The target is NAD nucleotidase from Haemophilus.

Target sequence: MVQQNRIPNKAGSNPEGSIATRFIAETMYNELKTVDLTIQNAGGVRADILPGNVTFNDAYTFLPFGNTLYTYKMEGSLVKQVLEDAMQFALVDGSTGAFPYGAGIRYEANETPNAEGKRLVSVEVLNKQTQQWEPIDDNKRYLVGTNAYVAGGKDGYKTFGKLFNDPKYEGVDTYLPDAESFIKFMKKHPHFEAYTSSNVKFNASTDALPKK

Starting minibinder: MPLSFDEMNQKIVDAFDRFRESRDDIEKVKEALQEFKDAREELERDKDHYTPDEYDFLEFHVNHHIKVVEKHLAAQ

This is the structural model for those sequences.
Amino acid sequence: MVQQNRIPNKAGSNPEGSIATRFIAETMYNELKTVDLTIQNAGGVRADILPGNVTFNDAYTFLPFGNTLYTYKMEGSLVKQVLEDAMQFALVDGSTGAFPYGAGIRYEANETPNAEGKRLVSVEVLNKQTQQWEPIDDNKRYLVGTNAYVAGGKDGYKTFGKLFNDPKYEGVDTYLPDAESFIKFMKKHPHFEAYTSSNVKFNASTDALPKK
Amino acid sequence: MPLSFDEMNQKIVDAFDRFRESRDDIEKVKEALQEFKDAREELERDKDHYTPDEYDFLEFHVNHHIKVVEKHLAAQ
Repeated sequence: MVQQNRIPNKAGSNPEGSIATRFIAETMYNELKTVDLTIQNAGGVRADILPGNVTFNDAYTFLPFGNTLYTYKMEGSLVKQVLEDAMQFALVDGSTGAFPYGAGIRYEANETPNAEGKRLVSVEVLNKQTQQWEPIDDNKRYLVGTNAYVAGGKDGYKTFGKLFNDPKYEGVDTYLPDAESFIKFMKKHPHFEAYTSSNVKFNASTDALPKK
Repeated sequence: MPLSFDEMNQKIVDAFDRFRESRDDIEKVKEALQEFKDAREELERDKDHYTPDEYDFLEFHVNHHIKVVEKHLAAQ
């Protein structure tokens, strides 16, 4: 089944968007044990992932692109800009495949930007030691995992693209395939229950009619 | 007949899987590298068959995998 639920609350329905994309971000988060958070674009996940129906053959149906996992060390302010760039591309400038989901991170955003052009209301990072969500710190450097495609700035992830060749951000291609991280996760968690949340709260415009 | 986006992507993925499965067998690694290079040439020849976004995606991944395999071979 082709993935159809990329953006939360699009047209006033589907409040969670792509829980499947969050799940892929969670498998990356589990594989990359030292990262503080992961970010996954929705278009990198090509089918819905349903509990109880997942097989190892399904990994390559969901993740058919041979993408590898990539890490950056980057400030929280830049993480926020990555999310802003991805939402702008998904909603306005490009395709819904850019819409961002994550693990170890959750966020609330408005569909309509504020006066400064920003959609984010809040961004929180999971503190692994306390198991508490805390506001992202703009000045703290986080270890951020993602896929190599968006890490290179593709799919509208232009802030990642600016970091890609800058050694300050300590970019590392792990060469670990995303589908193998999914398979490894499923082998360790054969009775895994699906998430009920995407880690995204998206406040759709009150002007629900199409605007052009 | 040019390959569809999905067919070309599968060609690239299959070559990557062969590389991963055969990392210790230099001759199989060289075969995988040649498969990537052949896919890149075919992709470039058929560029107009793809949308710009499709082409950018395939081009990124095939070039990325060539870099991975060449780095691996250079380390042997």

All structures and outcomes here are computed predictions, untested by experiment.

Binder Asn9 hydrogen-bonds to the backbone of target Pro64 and rests against Phe65. What does N9H do?

It is predicted to impair binding, so the starting design remains the parent. No reliable pose emerges; perhaps histidine cannot reproduce the small amide's bonding geometry.

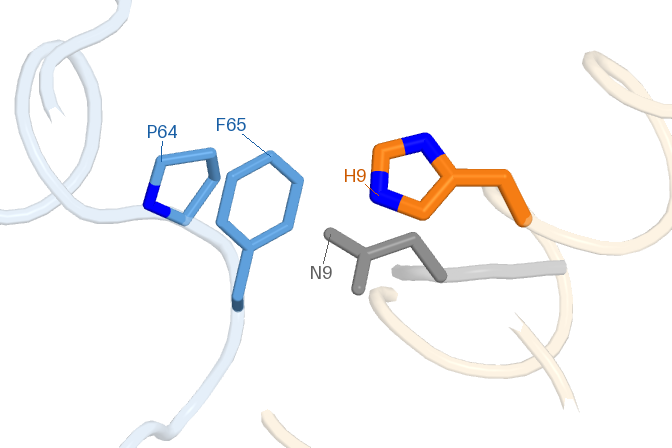
N9H beside target Pro64 and Phe65, with the old side chain gray, the new one orange and target residues blue. Only one of the repeated predictions is pictured each time, with dashes for its possible hydrogen bonds; the description keeps to bonds found in a majority of the models.

Binder Arg18 has no lasting target contact, while His61 lies against target Asn67 and Tyr149. How does R18K with H61Q fare?

Computed binding goes up, and both substitutions enter the parent. Gln61 hydrogen-bonds to the backbone of target Phe65, and binder Phe16 and Phe19 gain contact with target Tyr175, though some hydrogen bonds elsewhere disappear. Gln61 is the likelier contributor, but neither substitution is tested alone.

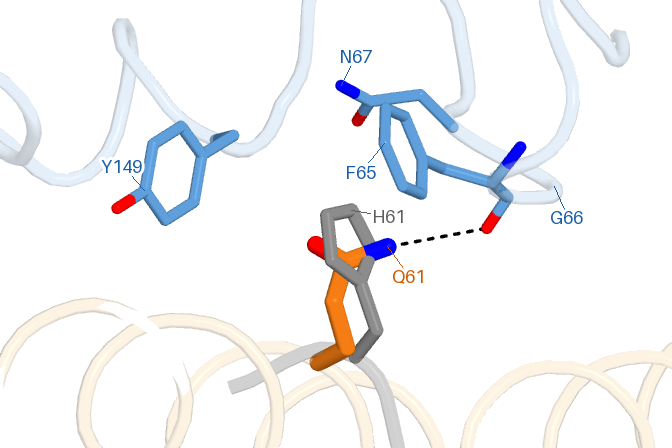
H61Q with target Phe65, Gly66, Asn67 and Tyr149.

Binder Phe16 covers target Gly66, Thr68, Tyr175 and Pro177, His64 hydrogen-bonds to target Asp173, and Lys67 grazes target Asn165. What follows from F16L, H64T and K67R?

The variant ranks far lower and cannot be placed reliably. Shrinking two ring-bearing contact residues may remove support from both binding helices.

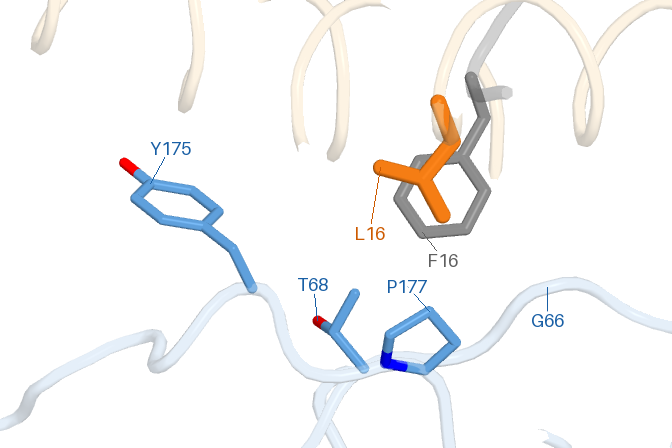
F16L with target Gly66, Thr68, Tyr175 and Pro177.

What about V13L with F60V, where binder Val13 skims the target's Pro64 to Gly66 loop and Phe60 sits against target Ala148, Tyr149, Gly152 and Lys154?

Computed binding drops sharply, leaving no dependable pose. Valine probably cannot span the patch under the phenyl ring, although Leu13 may share the blame.

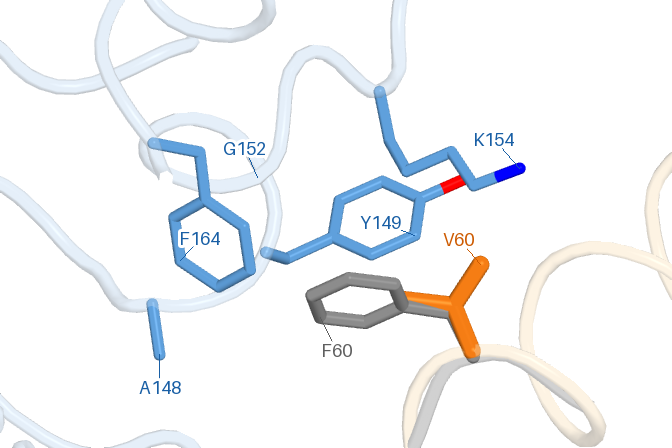
F60V overlaid on the parent's pose, near target Ala148, Tyr149, Gly152 and Lys154.

The next step combines N9H, D56F and H65R. Binder Asn9 bonds to target Pro64, Asp56 forms a salt bridge with target Lys154, and His65 touches and hydrogen-bonds to target Tyr175. What happens?

The combination is predicted to impair binding severely, and its placement is uncertain. Disturbing several polar pairings at once is a plausible cause, and N9H was already unfavorable alone.

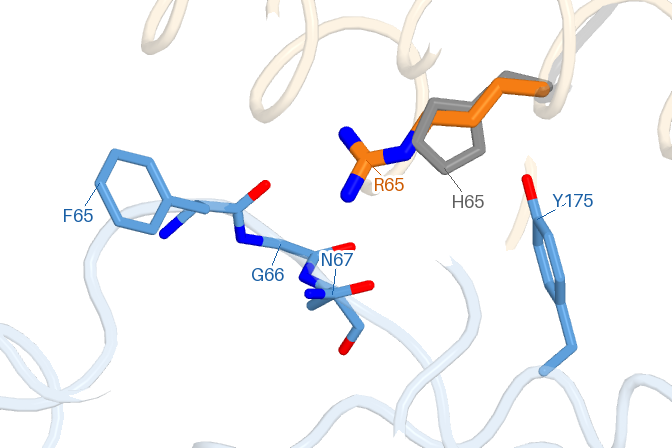
H65R overlaid on the parent's pose, near target Phe65, Gly66, Asn67 and Tyr175.

Arg23, in a binder loop, brushes target Tyr175, and binder Phe57 leans on target Phe65 and Tyr149. Where do R23P and F57L leave the design?

It ranks lower. Leu57 keeps both aromatic partners, but Pro23 makes no stable contact, and the binder loses its Asp56 salt bridge and Gln61 hydrogen bond. The smaller leucine or the rigid proline may shift how the helices sit.

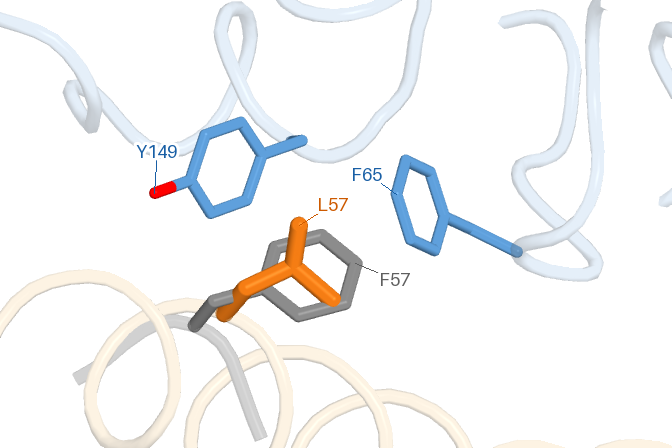
F57L with target Phe65 and Tyr149.

His64, on the binder's third helix, hydrogen-bonds to target Asp173. What is the effect of H64Y?

Computed binding goes down. Tyr64 keeps that bond and adds packing against target Ala148 and Phe164, but binder His65 lets go of target Tyr175, and Phe16 of target Gly66. Accommodating the larger ring may cost more than it gains in this parent.

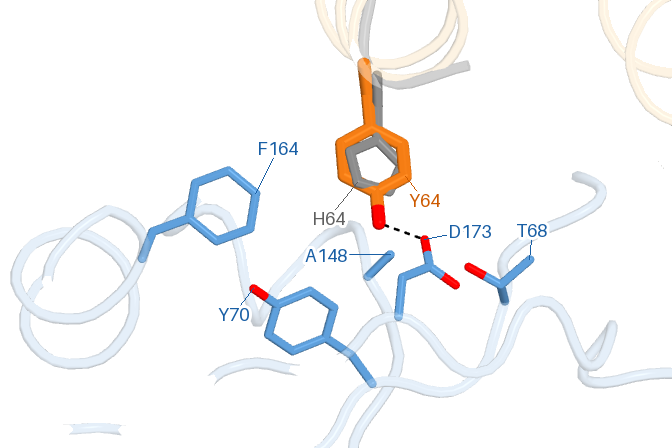
H64Y with target Ala148, Phe164 and Asp173.

Binder Gln61 bonds to the backbone of target Phe65. How does Q61D compare?

The substitution is predicted to impair binding. Asp61 only grazes target Gly66, probably because it is shorter and, unlike an amide, cannot donate a hydrogen bond.

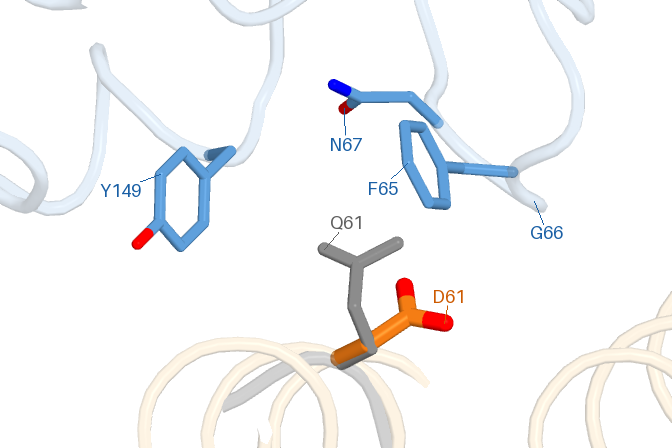
Q61D with target Phe65, Gly66, Asn67 and Tyr149.

Binder Phe5 touches target Phe65, Arg20 lies along target Tyr175 and Pro177 while pairing with Glu180, and Phe60 covers the patch around target Tyr149. What comes of F5Q, R20L and F60I?

This design ranks far below the parent, with no trustworthy pose. Losing two aromatic rings and a salt bridge could explain it, but their shares cannot be separated.

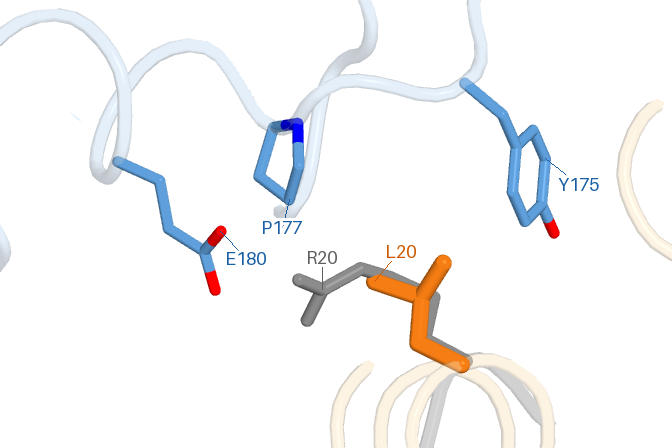
R20L overlaid on the parent's pose, near target Tyr175, Pro177 and Glu180.

What if Q61Y puts a ring in place of the binder amide that bonds to target Phe65?

Predicted binding falls. Tyr61 contacts target Phe65, Gly66, Asn67 and Tyr149 and hydrogen-bonds to Asn67, yet lacks the backbone bond. Taken with the original histidine, this suggests that a flexible amide suits the site better than a ring.

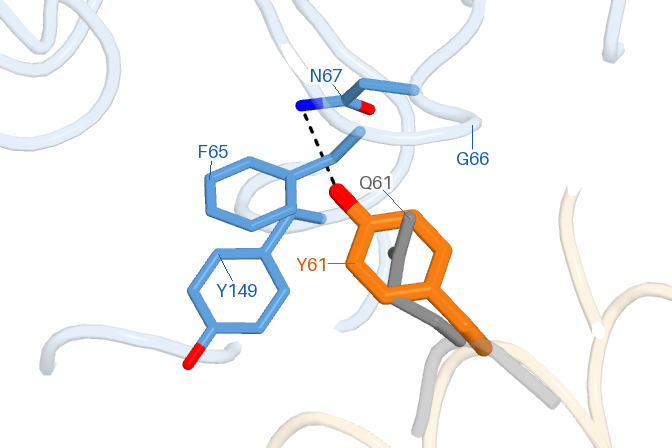
Q61Y with target Phe65, Gly66, Asn67 and Tyr149.

On the binder's first helix, Phe5 meets target Phe65 and Phe16 spans the surface around target Tyr175. How do F5L and F16N fare together?

They rank lower. Leu5 still reaches Phe65 and Asn16 bonds to the Tyr175 backbone, but binder Gln61 and His65 lose their hydrogen bonds. A new polar contact probably does not repay the loss of broad nonpolar packing, though Leu5 could also matter.

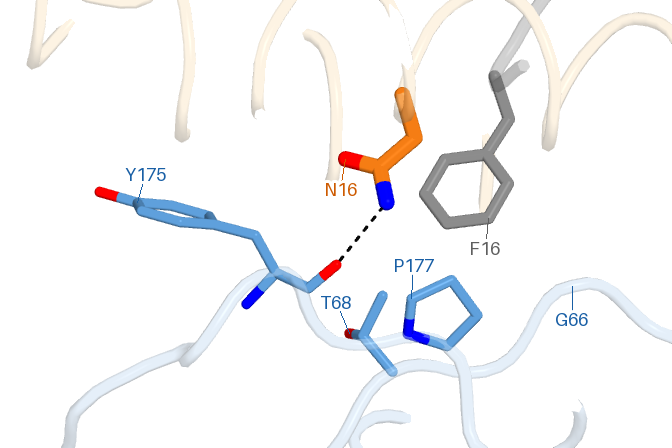
F16N with target Gly66, Thr68, Tyr175 and Pro177.

Binder Val13 lightly touches the target's Phe65 loop, His65 bonds to target Tyr175, and Lys67 brushes target Asn165. What results from V13M, H65S and K67T?

Computed binding goes down steeply, and no pose is firm enough to show why. Both variants that enlarge Val13 do badly, hinting at limited room, but both carry other substitutions.

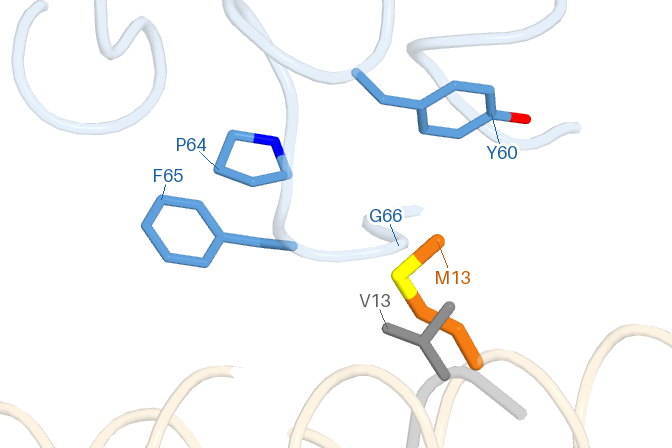
V13M with target Tyr60, Pro64, Phe65 and Gly66.

Binder Phe5 and Gln61 both engage target Phe65, and Val68 rests on target Tyr175. What do F5L, Q61N and V68I do?

Together they are predicted to impair binding. Each new residue keeps its partner, with Asn61 adding target Asn67 and Ile68 adding target Asp173. However, binder Asn9 switches its bond from target Pro64 to Gly66 and the Asp56 salt bridge breaks, suggesting a less favorable seating.

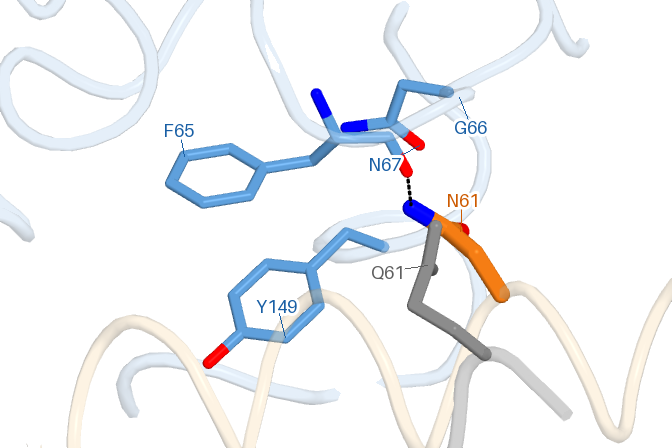
Q61N with target Phe65, Gly66, Asn67 and Tyr149.

Binder Ser22 and Glu31, on the first and second helices, have no persistent target contacts, while His64 bonds to target Asp173. What happens with S22V, E31A and H64Y?

The design ranks higher, and all three substitutions are carried forward. Tyr64 retains the bond and nestles against target Tyr70, Ala148 and Phe164, while binder Gln61 gains a bond to target Asn67. Since H64Y alone ranked lower, one or both of its companions make the difference. They may act through the binder's own fold, but the contacts do not settle this.

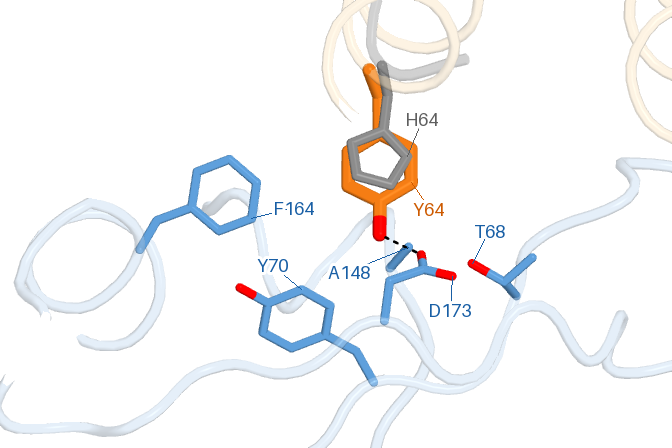
H64Y with target Thr68, Tyr70, Ala148, Phe164 and Asp173.

In this parent, binder His65 only skims target Gly66. What does H65K bring?

It is predicted to improve binding and is kept. Lys65 also just skims Gly66. Elsewhere, binder Arg20 trades packing against target Tyr175 for a bond to its backbone, and Gln61 loses its bond to target Phe65. These shifts offer no clear explanation.

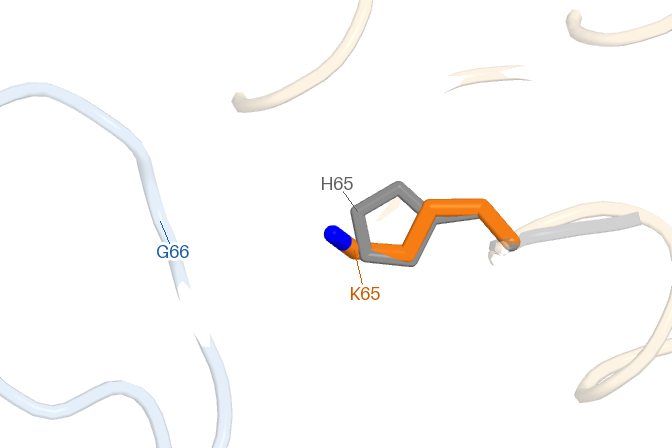
H65K beside target Gly66.

The best design carries R18K, S22V, E31A, H61Q, H64Y and H65K, has a confidently modelled interface, and ranks far higher than the start: MPLSFDEMNQKIVDAFDKFREVRDDIEKVKAALQEFKDAREELERDKDHYTPDEYDFLEFQVNYKIKVVEKHLAAQ

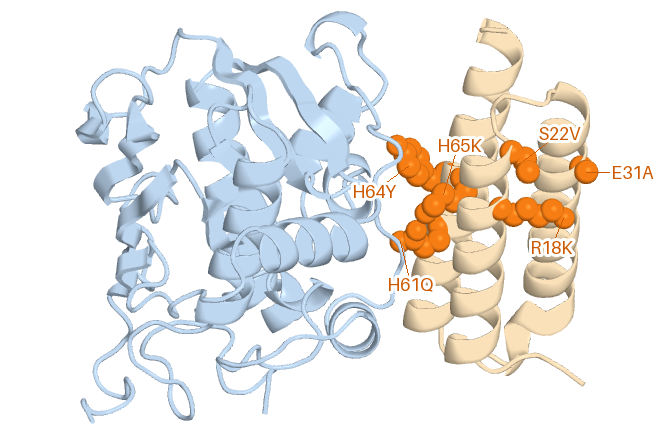
The final complex, with the target pale blue, the binder pale orange and side chains that differ from the start as orange spheres.

For this target, the predictions favor two helices presenting aromatic side chains. Binder Phe5 and Phe57 meet target Phe65, binder Phe16 and Phe19 meet target Tyr175, and binder Phe60 covers target Ala148 and Tyr149. Binder Tyr64 reaches target Phe164 and Asp173, but is favored only alongside Val22 and Ala31, a background in which lysine also outranks histidine at position 65.

Around these rings, the favored design places matched polar groups: Asn9 for the target's Pro64 backbone, Arg20 for target Glu180, Asp56 for target Lys154, and Gln61 for the target loop from Phe65 to Asn67. Single substitutions argue against histidine at binder position 9 and aspartate or tyrosine at 61. With less certainty, combined substitutions argue against enlarging Val13 or shrinking the phenylalanines at 5, 16, 57 and 60.